Biochemist: What is the target, and where does the binder sit?

Structural biologist: It is a DUF4127 family protein from Actinomycetes, possibly just one domain. The binder, a nanobody, is modelled against two helical stretches and their neighbouring loops. Every structure and effect here comes from computational prediction rather than measurement.

Biochemist: The target sequence is: METDPDTVVPRRLSEGLHGATLLTLHCDAGRPGKPFGANVVTRLGEAGLLGHVLWSTSCAPRDVDADVFRDLRDSGLYLVRLELDGIAGDAARLRELVVVVHSLRQLGLLVTYDLDLFDGRLRENLVVLRTIVADGTIPAVFRCGPVAGPLWLQRFRDDLVGAVAGYLELSGQLADAWADVIVGERLLRGLKGVAAHRIALQRLTLRVNLELLDLVGDSLRDHELHGRTPLLAAELIGPRVDCLTDSMLALRNRFLSVNAASLPAGRIRR

The starting nanobody is: QVQLVETGGGLVQPGGSLRLSCTASGFTFSTGFMTWYRQAPGKQRELVAVIFLSKGITNYTDSVRGRFTISRDNTKNMVYLQMNSLKPEDTAVYYCNVIREGSWGQGTQVTVSS

Here is the predicted structure of the unmutated complex.
């Protein structure tokens, strides 16, 4: 008898657009030789939660089938965390990733990922990162994990952490702003100005992505030319990040203001 | 507006078979998923089976696995629950459901008794 592994982790979304604390579940939806997600929908139904919670899952790009994921979306799937193992340096898998991200976006699903920029080869990880964030619907985020390599790479990593910290925090706030839109569209009726807000949020996300990735790329080039990382990062970057953060907050607050009458009071949505 | 109608219930002997049907107005069984639930007197409604409509993928709770089969007929816009090897504990009102708030039908009574 096979058993489906199932990990359920309650998560609390911020009050953002939906004006309430929401509980969501992170679920293990994949089993070798089993239809992706069938176990989760059955388990949610057995627990009396089907139709009452939103859920997220992790999967490899190859697990994504647009028809199946459309059905899972209708069951409450709102967020997919893509596993990026083995993609760095593999052109065929990178092309697959582009197709998968596009498919998930077209379904109205939020896409996240985890990437350690320094796990393996830095330049190939940068290519993966640029690829996944290229359309501006996914904020650029990454970790600067421990370096098992030459001393120059360890020093570059240490200098880079300070330089990118403000942008990474802003990228996290942009991810929350995207979650508010996706969750709001799933739970609320008659949202006003959604299309215009999505376009503005996408443009801002793309600008932040490009500035962050250009900072990383320029820092690497400067290290290759001069043996050190940029000296000006924190002092020049701080005011710029503050400006972009103010733009994000203004966009978010305008959207919330336009939709204030539609927002639910703080409780779990049925 | 979705309205669901369950039919096909009745009285049957232990070990017997029955086929339930679900029809809907305002919903086409082409994408999404559909569930069967049952509720015995004095008990909470419990899941029985699920079908994912885009590719016809099915799953079942353990108490009915191997005995019940959920299926659909795209040409008739219908979903079925074939119930074989029925037991007295299968006695309940059976409901079909799509995930839309407030979309419960009247249900259909299944009674398994000798």
């Amino acid at each position: 008898m096979e058993t489906d592994p199932d990990t359920v982790v309650p998560r609390r979304l911020s009050e953002g657009l939906h004006g309430a604390t929401l509980l969501t579940l992170h679920c293990d939806a994949g089993r070798p030789g089993k239809p992706f997600g069938a176990n989760v929908v059955t388990r949610l139904g057995e627990a009396g939660l089907l139709g009452h919670v939103l859920w997220s899952t992790s999967c490899a790009p190859r697990d994504v089938d647009a028809d199946v994921f459309r059905d899972l979306r209708d069951s409450g799937l709102y967020l997919v965390r893509l596993e990026l193992d083995g993609i760095a340096g593999d052109a065929a898998r990178l092309r697959e990733l582009v197709v998968v991200v596009h498919s998930l976006r077209q379904l109205g699903l939020l896409v996240t990922y985890d990437l350690d920029l320094f796990d393996g080869r830095l330049r190939e990880n940068l290519v993966v990162l640029r690829t996944i964030v290229a359309d501006g619907t996914i904020p650029a985020v990454f970790r600067c994990g421990p370096v098992a390599g030459p001393l120059w790479l360890q020093r570059f990593r240490d200098d880079l952490v300070g330089a990118v910290a403000g942008y990474l925090e802003l990228s996290g706030q942009l991810a929350d702003a995207w979650a508010d839109v996706i969750v709001g569209e799933r739970l609320l009726r008659g949202l006003k100005g959604v299309a215009a807000h999505r376009i503005a949020l996408q443009r801002l996300t793309l600008r932040v992505n490009l500035e962050l990735l250009d900072l990383v790329g320029d820092s690497l080039r400067d290290h290759e030319l001069h043996g050190r990382t940029p000296l000006l990062a924190a002092e020049l970057i701080g005011p710029r990040v503050d400006c972009l953060t103010d733009s994000m907050l203004a966009l978010r607050n305008r959207f919330l203001s336009v939709n204030a009458a539609s927002l639910p009071a703080g409780r779990i949505r049925r | 507006q979705v309205q669901l109608v369950e039919t096909g219930g009745g009285l049957v002997q232990p070990g017997g078979s029955l086929r339930l049907s679900c029809t809907a107005s305002g919903f086409t069984f082409s994408t999404g998923f559909m569930t069967w639930y049952r509720q015995a007197p004095g008990k909470q409604r419990e899941l029985v089976a699920v079908i994912f409509l885009s590719k016809g993928i099915t799953n079942y709770t353990d108490s009915v696995r191997g005995r019940f089969t959920i299926s659909r007929d795209n040409t008739k816009n219908m979903v079925y629950l074939q119930m074989n090897s029925l037991k007295p504990e299968d006695t309940a009102v059976y409901y079909c459901n799509v995930i839309r708030e407030g979309s419960w039908g009247q249900g259909t009574q299944v009674t398994v008794s000798s």

Numbering runs sequentially along each chain, without an antibody scheme. How does the binder edit p.Ser54Lys affect binding?

Structural biologist: Predicted binding is essentially unaltered, so the starting design remains the incumbent, our best so far. In CDR2, Ser54 hydrogen-bonds to target Asp71 and the backbone of Asp67. Lysine loses those bonds but still rests against Asp67. A new salt bridge from binder Lys55 to that aspartate may compensate.

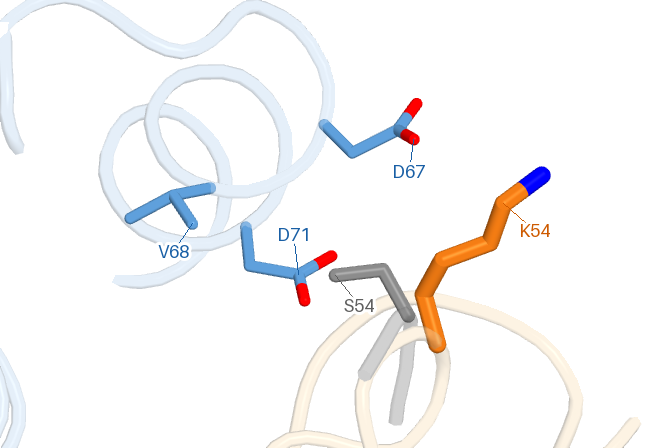
The p.Ser54Lys edit, with the old side chain gray, the new one orange, and target Asp67, Val68 and Asp71 blue. Dashes in these pictures mark polar contacts in a single prediction; a bond that most other predictions lack is treated as absent in the text.

Biochemist: Is p.Lys55Phe + p.Ile99Tyr worth making?

Structural biologist: Probably not; binding is predicted to fall sharply. In the incumbent, Lys55 forms a salt bridge with target Asp65, and Ile99 in CDR3 lies against target Leu50. With both aromatics, the nanobody cannot be placed reliably. Lost charge or added bulk could be responsible.

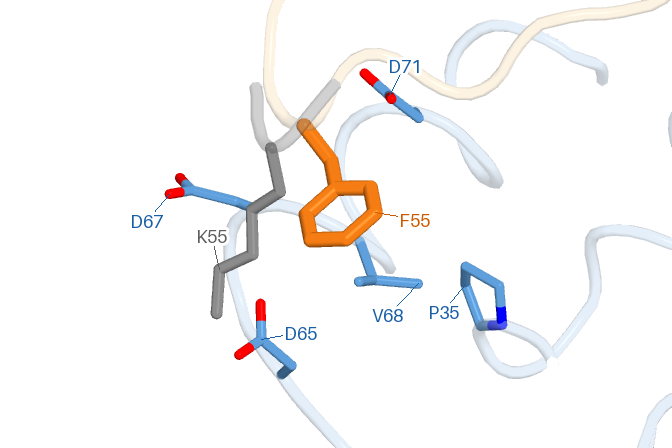
The p.Lys55Phe edit with target Pro35, Asp65 and Asp67.

Biochemist: Would you keep or drop p.Gly32Gln + p.Ile99Gln?

Structural biologist: Drop it; predicted binding suffers badly. Gly32 in CDR1 bonds through its backbone to target Asp71. Glutamine might crowd that spot, or be too polar at position 99 for target Leu50, but the variant's placement is too uncertain to tell.

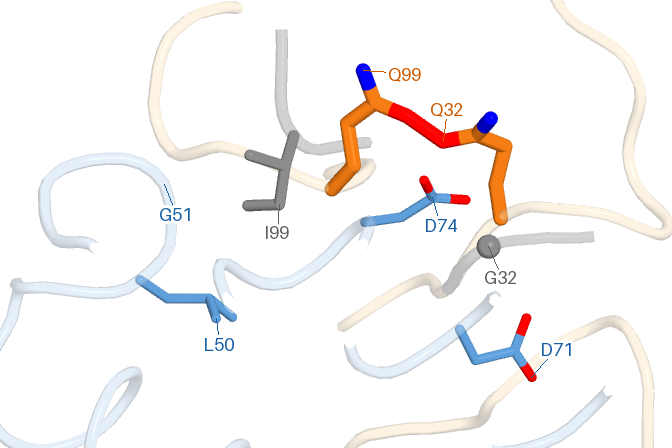
The p.Gly32Gln + p.Ile99Gln edits with target Leu50, Asp71 and Asp74.

Biochemist: Does p.Val50Asn + p.Lys55Tyr enhance binding?

Structural biologist: No, it greatly reduces predicted binding. Binder Val50, in CDR2, only grazes target Val41 and Thr42. Asparagine makes that position polar, while tyrosine removes the charge that pairs with target Asp65. No dependable arrangement emerges, and either edit could be at fault.

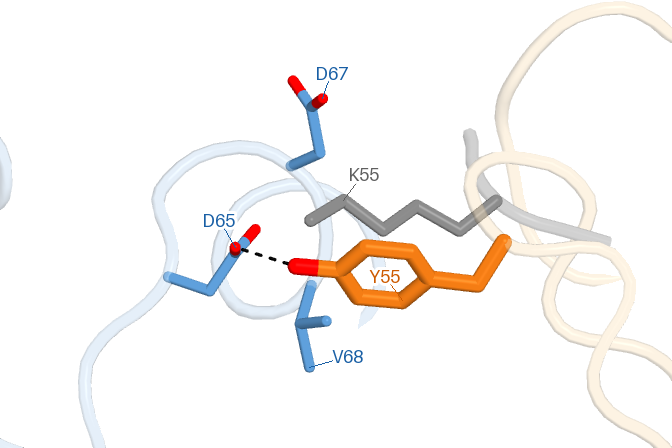
The p.Lys55Tyr edit with target Asp65, Asp67 and Val68.

Biochemist: How would you characterise p.Lys55Glu + p.Ile99Leu?

Structural biologist: Very unfavourable: computed binding suffers heavily. Glutamate puts a negative charge where lysine meets target Asp65 and Asp67, so repulsion is plausible. However, leucine also reshapes the side chain facing target Leu50, and there is no trustworthy structure to inspect.

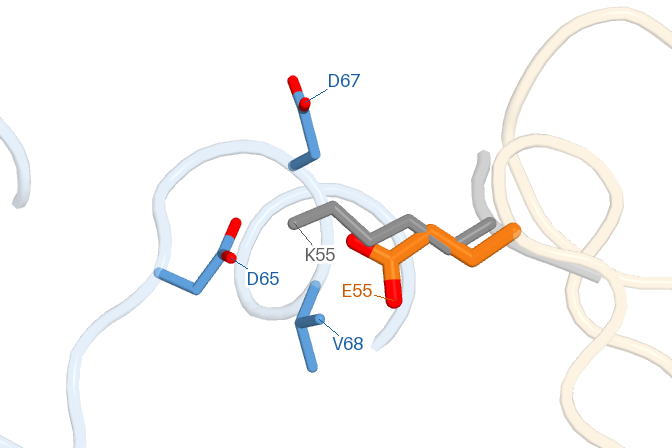
The p.Lys55Glu edit overlaid on the incumbent's pose, with target Asp65, Asp67 and Val68.

Biochemist: What about p.Thr31Leu + p.Ser54Pro? Worth it?

Structural biologist: Probably not; a steep fall in binding is predicted. Thr31 in CDR1 normally leans on target Arg70, and leucine is bulkier and nonpolar. Proline removes Ser54's hydroxyl and backbone NH and may distort the loop. These remain inferences, because the variant finds no convincing position.

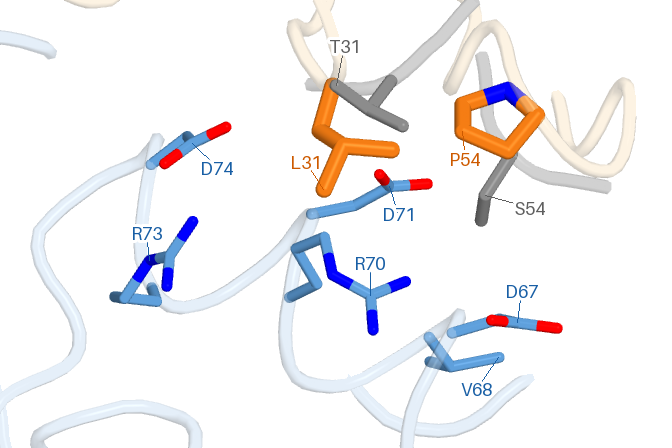
The p.Thr31Leu + p.Ser54Pro edits overlaid on the incumbent's pose, with target Asp67, Arg70 and Asp71.

Biochemist: Keep or drop p.Thr31Ser + p.Ile99Val?

Structural biologist: Keep it; predicted binding improves, and this becomes the incumbent. Ser31 retains the contact with target Arg70 and adds a hydrogen bond to Asp74, while the shorter Val99 still reaches target Leu50. The new bond may explain the gain, though neither edit appears alone.

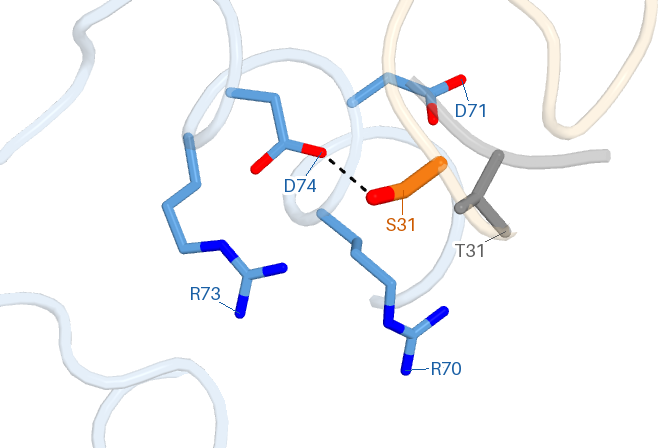
The p.Thr31Ser edit with target Arg70 and Asp74.

Biochemist: Does adding p.Leu53Tyr + p.Lys55Asn enhance binding?

Structural biologist: No, modelled binding is much weaker. In CDR2, Tyr53 makes a backbone hydrogen bond to target Asp71, which Leu53 only brushes in this incumbent. But Asn55 loses the salt bridge to target Asp65, and binder Ser54 loses its bond to the target's Asp67 backbone. That again suggests this acidic patch favours a positive partner.

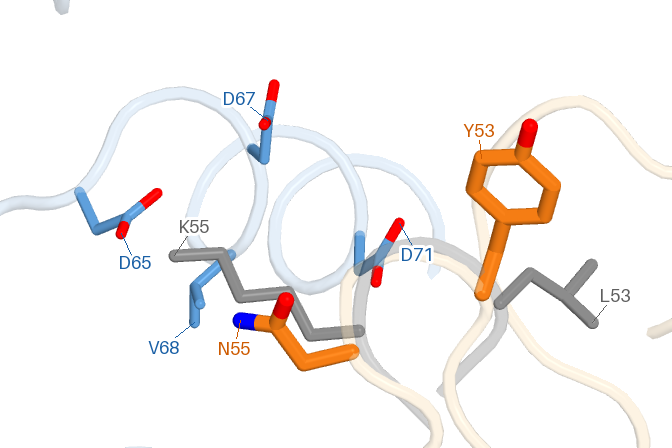
The p.Leu53Tyr + p.Lys55Asn edits with target Asp65, Asp67 and Asp71.

Biochemist: What is the effect of p.Ser54Thr + p.Arg100Lys?

Structural biologist: Favourable: binding is predicted to improve, and both edits join the incumbent. Threonine preserves serine's hydrogen bonds and, being a methyl group larger, also packs against target Asp71. In CDR3, Arg100 has no consistent partner, whereas Lys100 forms a salt bridge with target Asp74. Either edit, or both, could contribute.

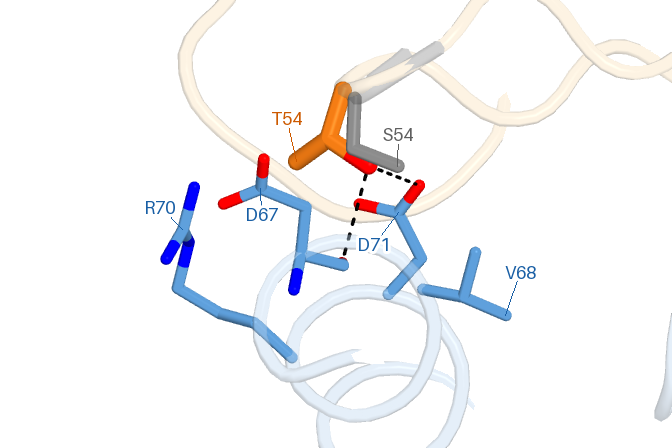
The p.Ser54Thr edit with target Asp67 and Asp71.

Biochemist: Is p.Gly32Asn worthwhile?

Structural biologist: Probably not; expected binding drops a long way. The backbone bond from position 32 to target Asp71 disappears. Neighbours suffer too: binder Ser31 and Leu53 lose their hydrogen bonds to target Asp74 and Asp71, respectively. Glycine probably permits a close approach or backbone shape that asparagine cannot match.

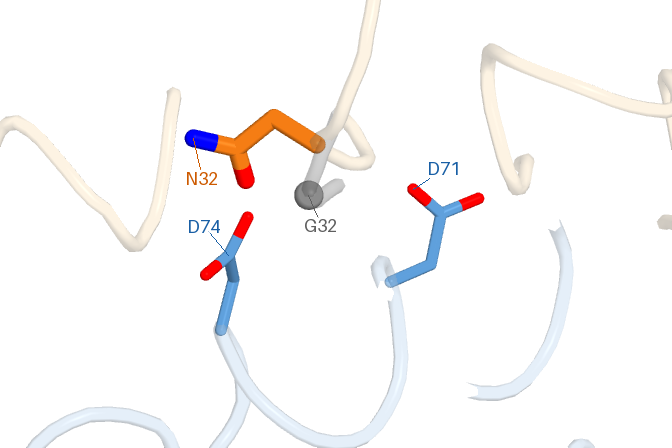
The p.Gly32Asn edit with target Asp71 and Asp74.

Biochemist: Would you keep p.Ile57Tyr?

Structural biologist: Either way; predicted binding hardly shifts, so the incumbent retains Ile57 in CDR2. Tyrosine maintains the contact with target Pro35 and reaches target Gly33, but binder Asn59 loses a hydrogen bond to target Asn39. The two changes may cancel.

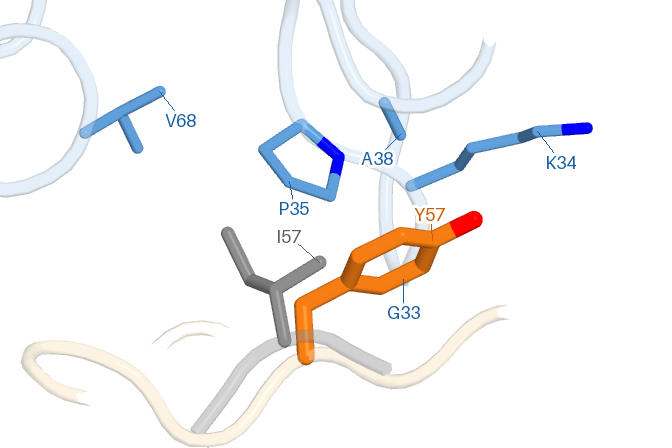
The p.Ile57Tyr edit with target Gly33 and Pro35.

Biochemist: Does p.Gly32Ala + p.Leu53Ile strengthen binding?

Structural biologist: No, it is predicted to weaken it severely. Both positions lose their backbone bonds to target Asp71, and binder Thr54 loses bonds to target Asp67 and Asp71. Even a methyl group may be too much at position 32, although isoleucine's branching near the backbone could also disturb CDR2.

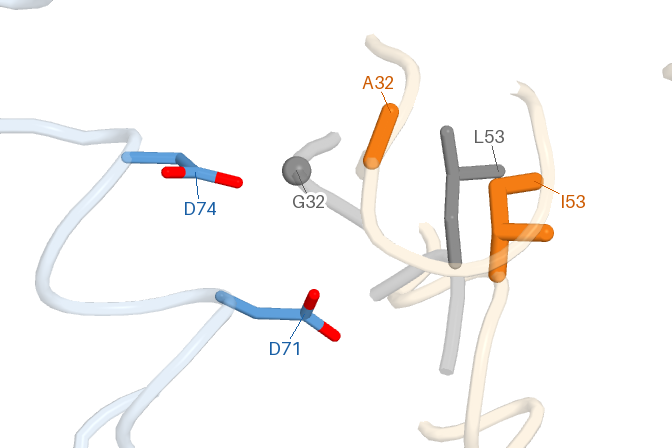
The p.Gly32Ala + p.Leu53Ile edits with target Asp71 and Asp74.

Biochemist: How would you describe the effect of p.Gly32Asn + p.Phe52Met?

Structural biologist: Unfavourable: computed binding suffers. Asn32 again gives up the bond to target Asp71. In CDR2, Met52 preserves phenylalanine's contacts with target Ala38, Asp71 and Leu72 but loses Val68. The decline is smaller than with p.Gly32Asn alone, so methionine may soften it, though the contacts don't explain how.

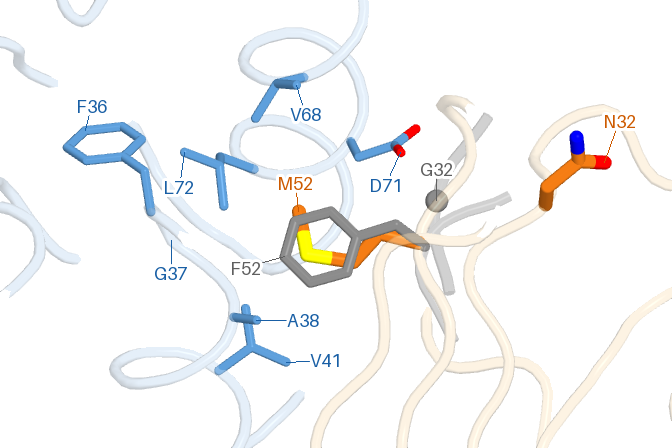
The p.Gly32Asn + p.Phe52Met edits with target Ala38, Val68, Asp71 and Leu72.

Biochemist: And p.Phe33Ile, is that worth it?

Structural biologist: Probably, yes. A gain in binding is predicted, making this the incumbent. Ile33 in CDR1 keeps the ring's contacts with target Val41, Asp71 and Ser75 but gives up Leu72. Meanwhile, binder Ile57 gains packing against target Val68, and binder Asn59 against target Thr42. The smaller hydrophobic side chain may let CDR2 settle closer.

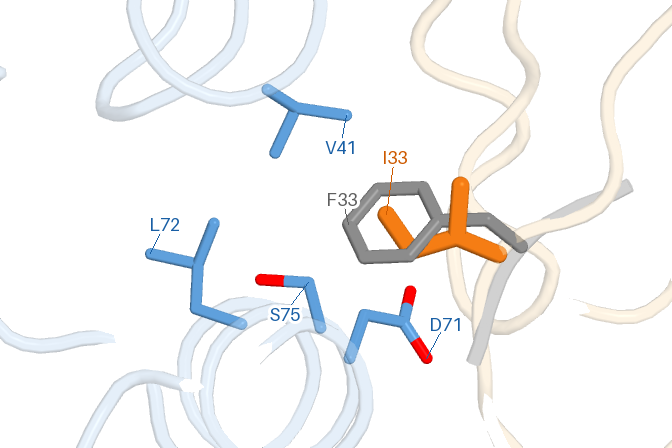
The p.Phe33Ile edit with target Val41, Asp71, Leu72 and Ser75.

Biochemist: Which design is best overall?

Structural biologist: The one carrying p.Thr31Ser + p.Phe33Ile + p.Ser54Thr + p.Ile99Val + p.Arg100Lys. Its interface is confidently modelled, and its predicted binding is far better than the starting nanobody's.

Its sequence is: QVQLVETGGGLVQPGGSLRLSCTASGFTFSSGIMTWYRQAPGKQRELVAVIFLTKGITNYTDSVRGRFTISRDNTKNMVYLQMNSLKPEDTAVYYCNVVKEGSWGQGTQVTVSS

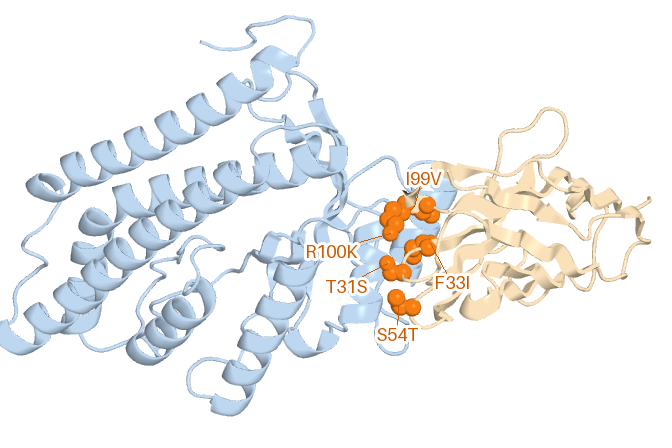
The whole final complex, with the target pale blue, the binder pale orange and side chains that differ from the start as orange spheres.

Biochemist: So what does this target want from a binder?

Structural biologist: The predictions favour close polar pairing with its aspartates. Target Asp71 is central, bonding to the backbones of binder Gly32, Leu53 and Thr54. Around it, the favoured design has small hydroxyl side chains at binder positions 31 and 54, and lysines at 55 and 100 to meet target Asp65 and Asp74.

Alongside that network, they favour hydrophobic packing: binder Phe52 against target Ala38, Val41, Val68 and Leu72, with compact aliphatic residues at binder positions 33 and 99. Framework Leu47 and CDR2 Asn59 engage the helix around target Thr42, while binder position 57 accepts isoleucine or tyrosine.

The predictions argue against giving Gly32 a side chain. They also disfavour replacing Lys55, enlarging position 99 or placing proline at 54, although those warnings rest only on paired edits.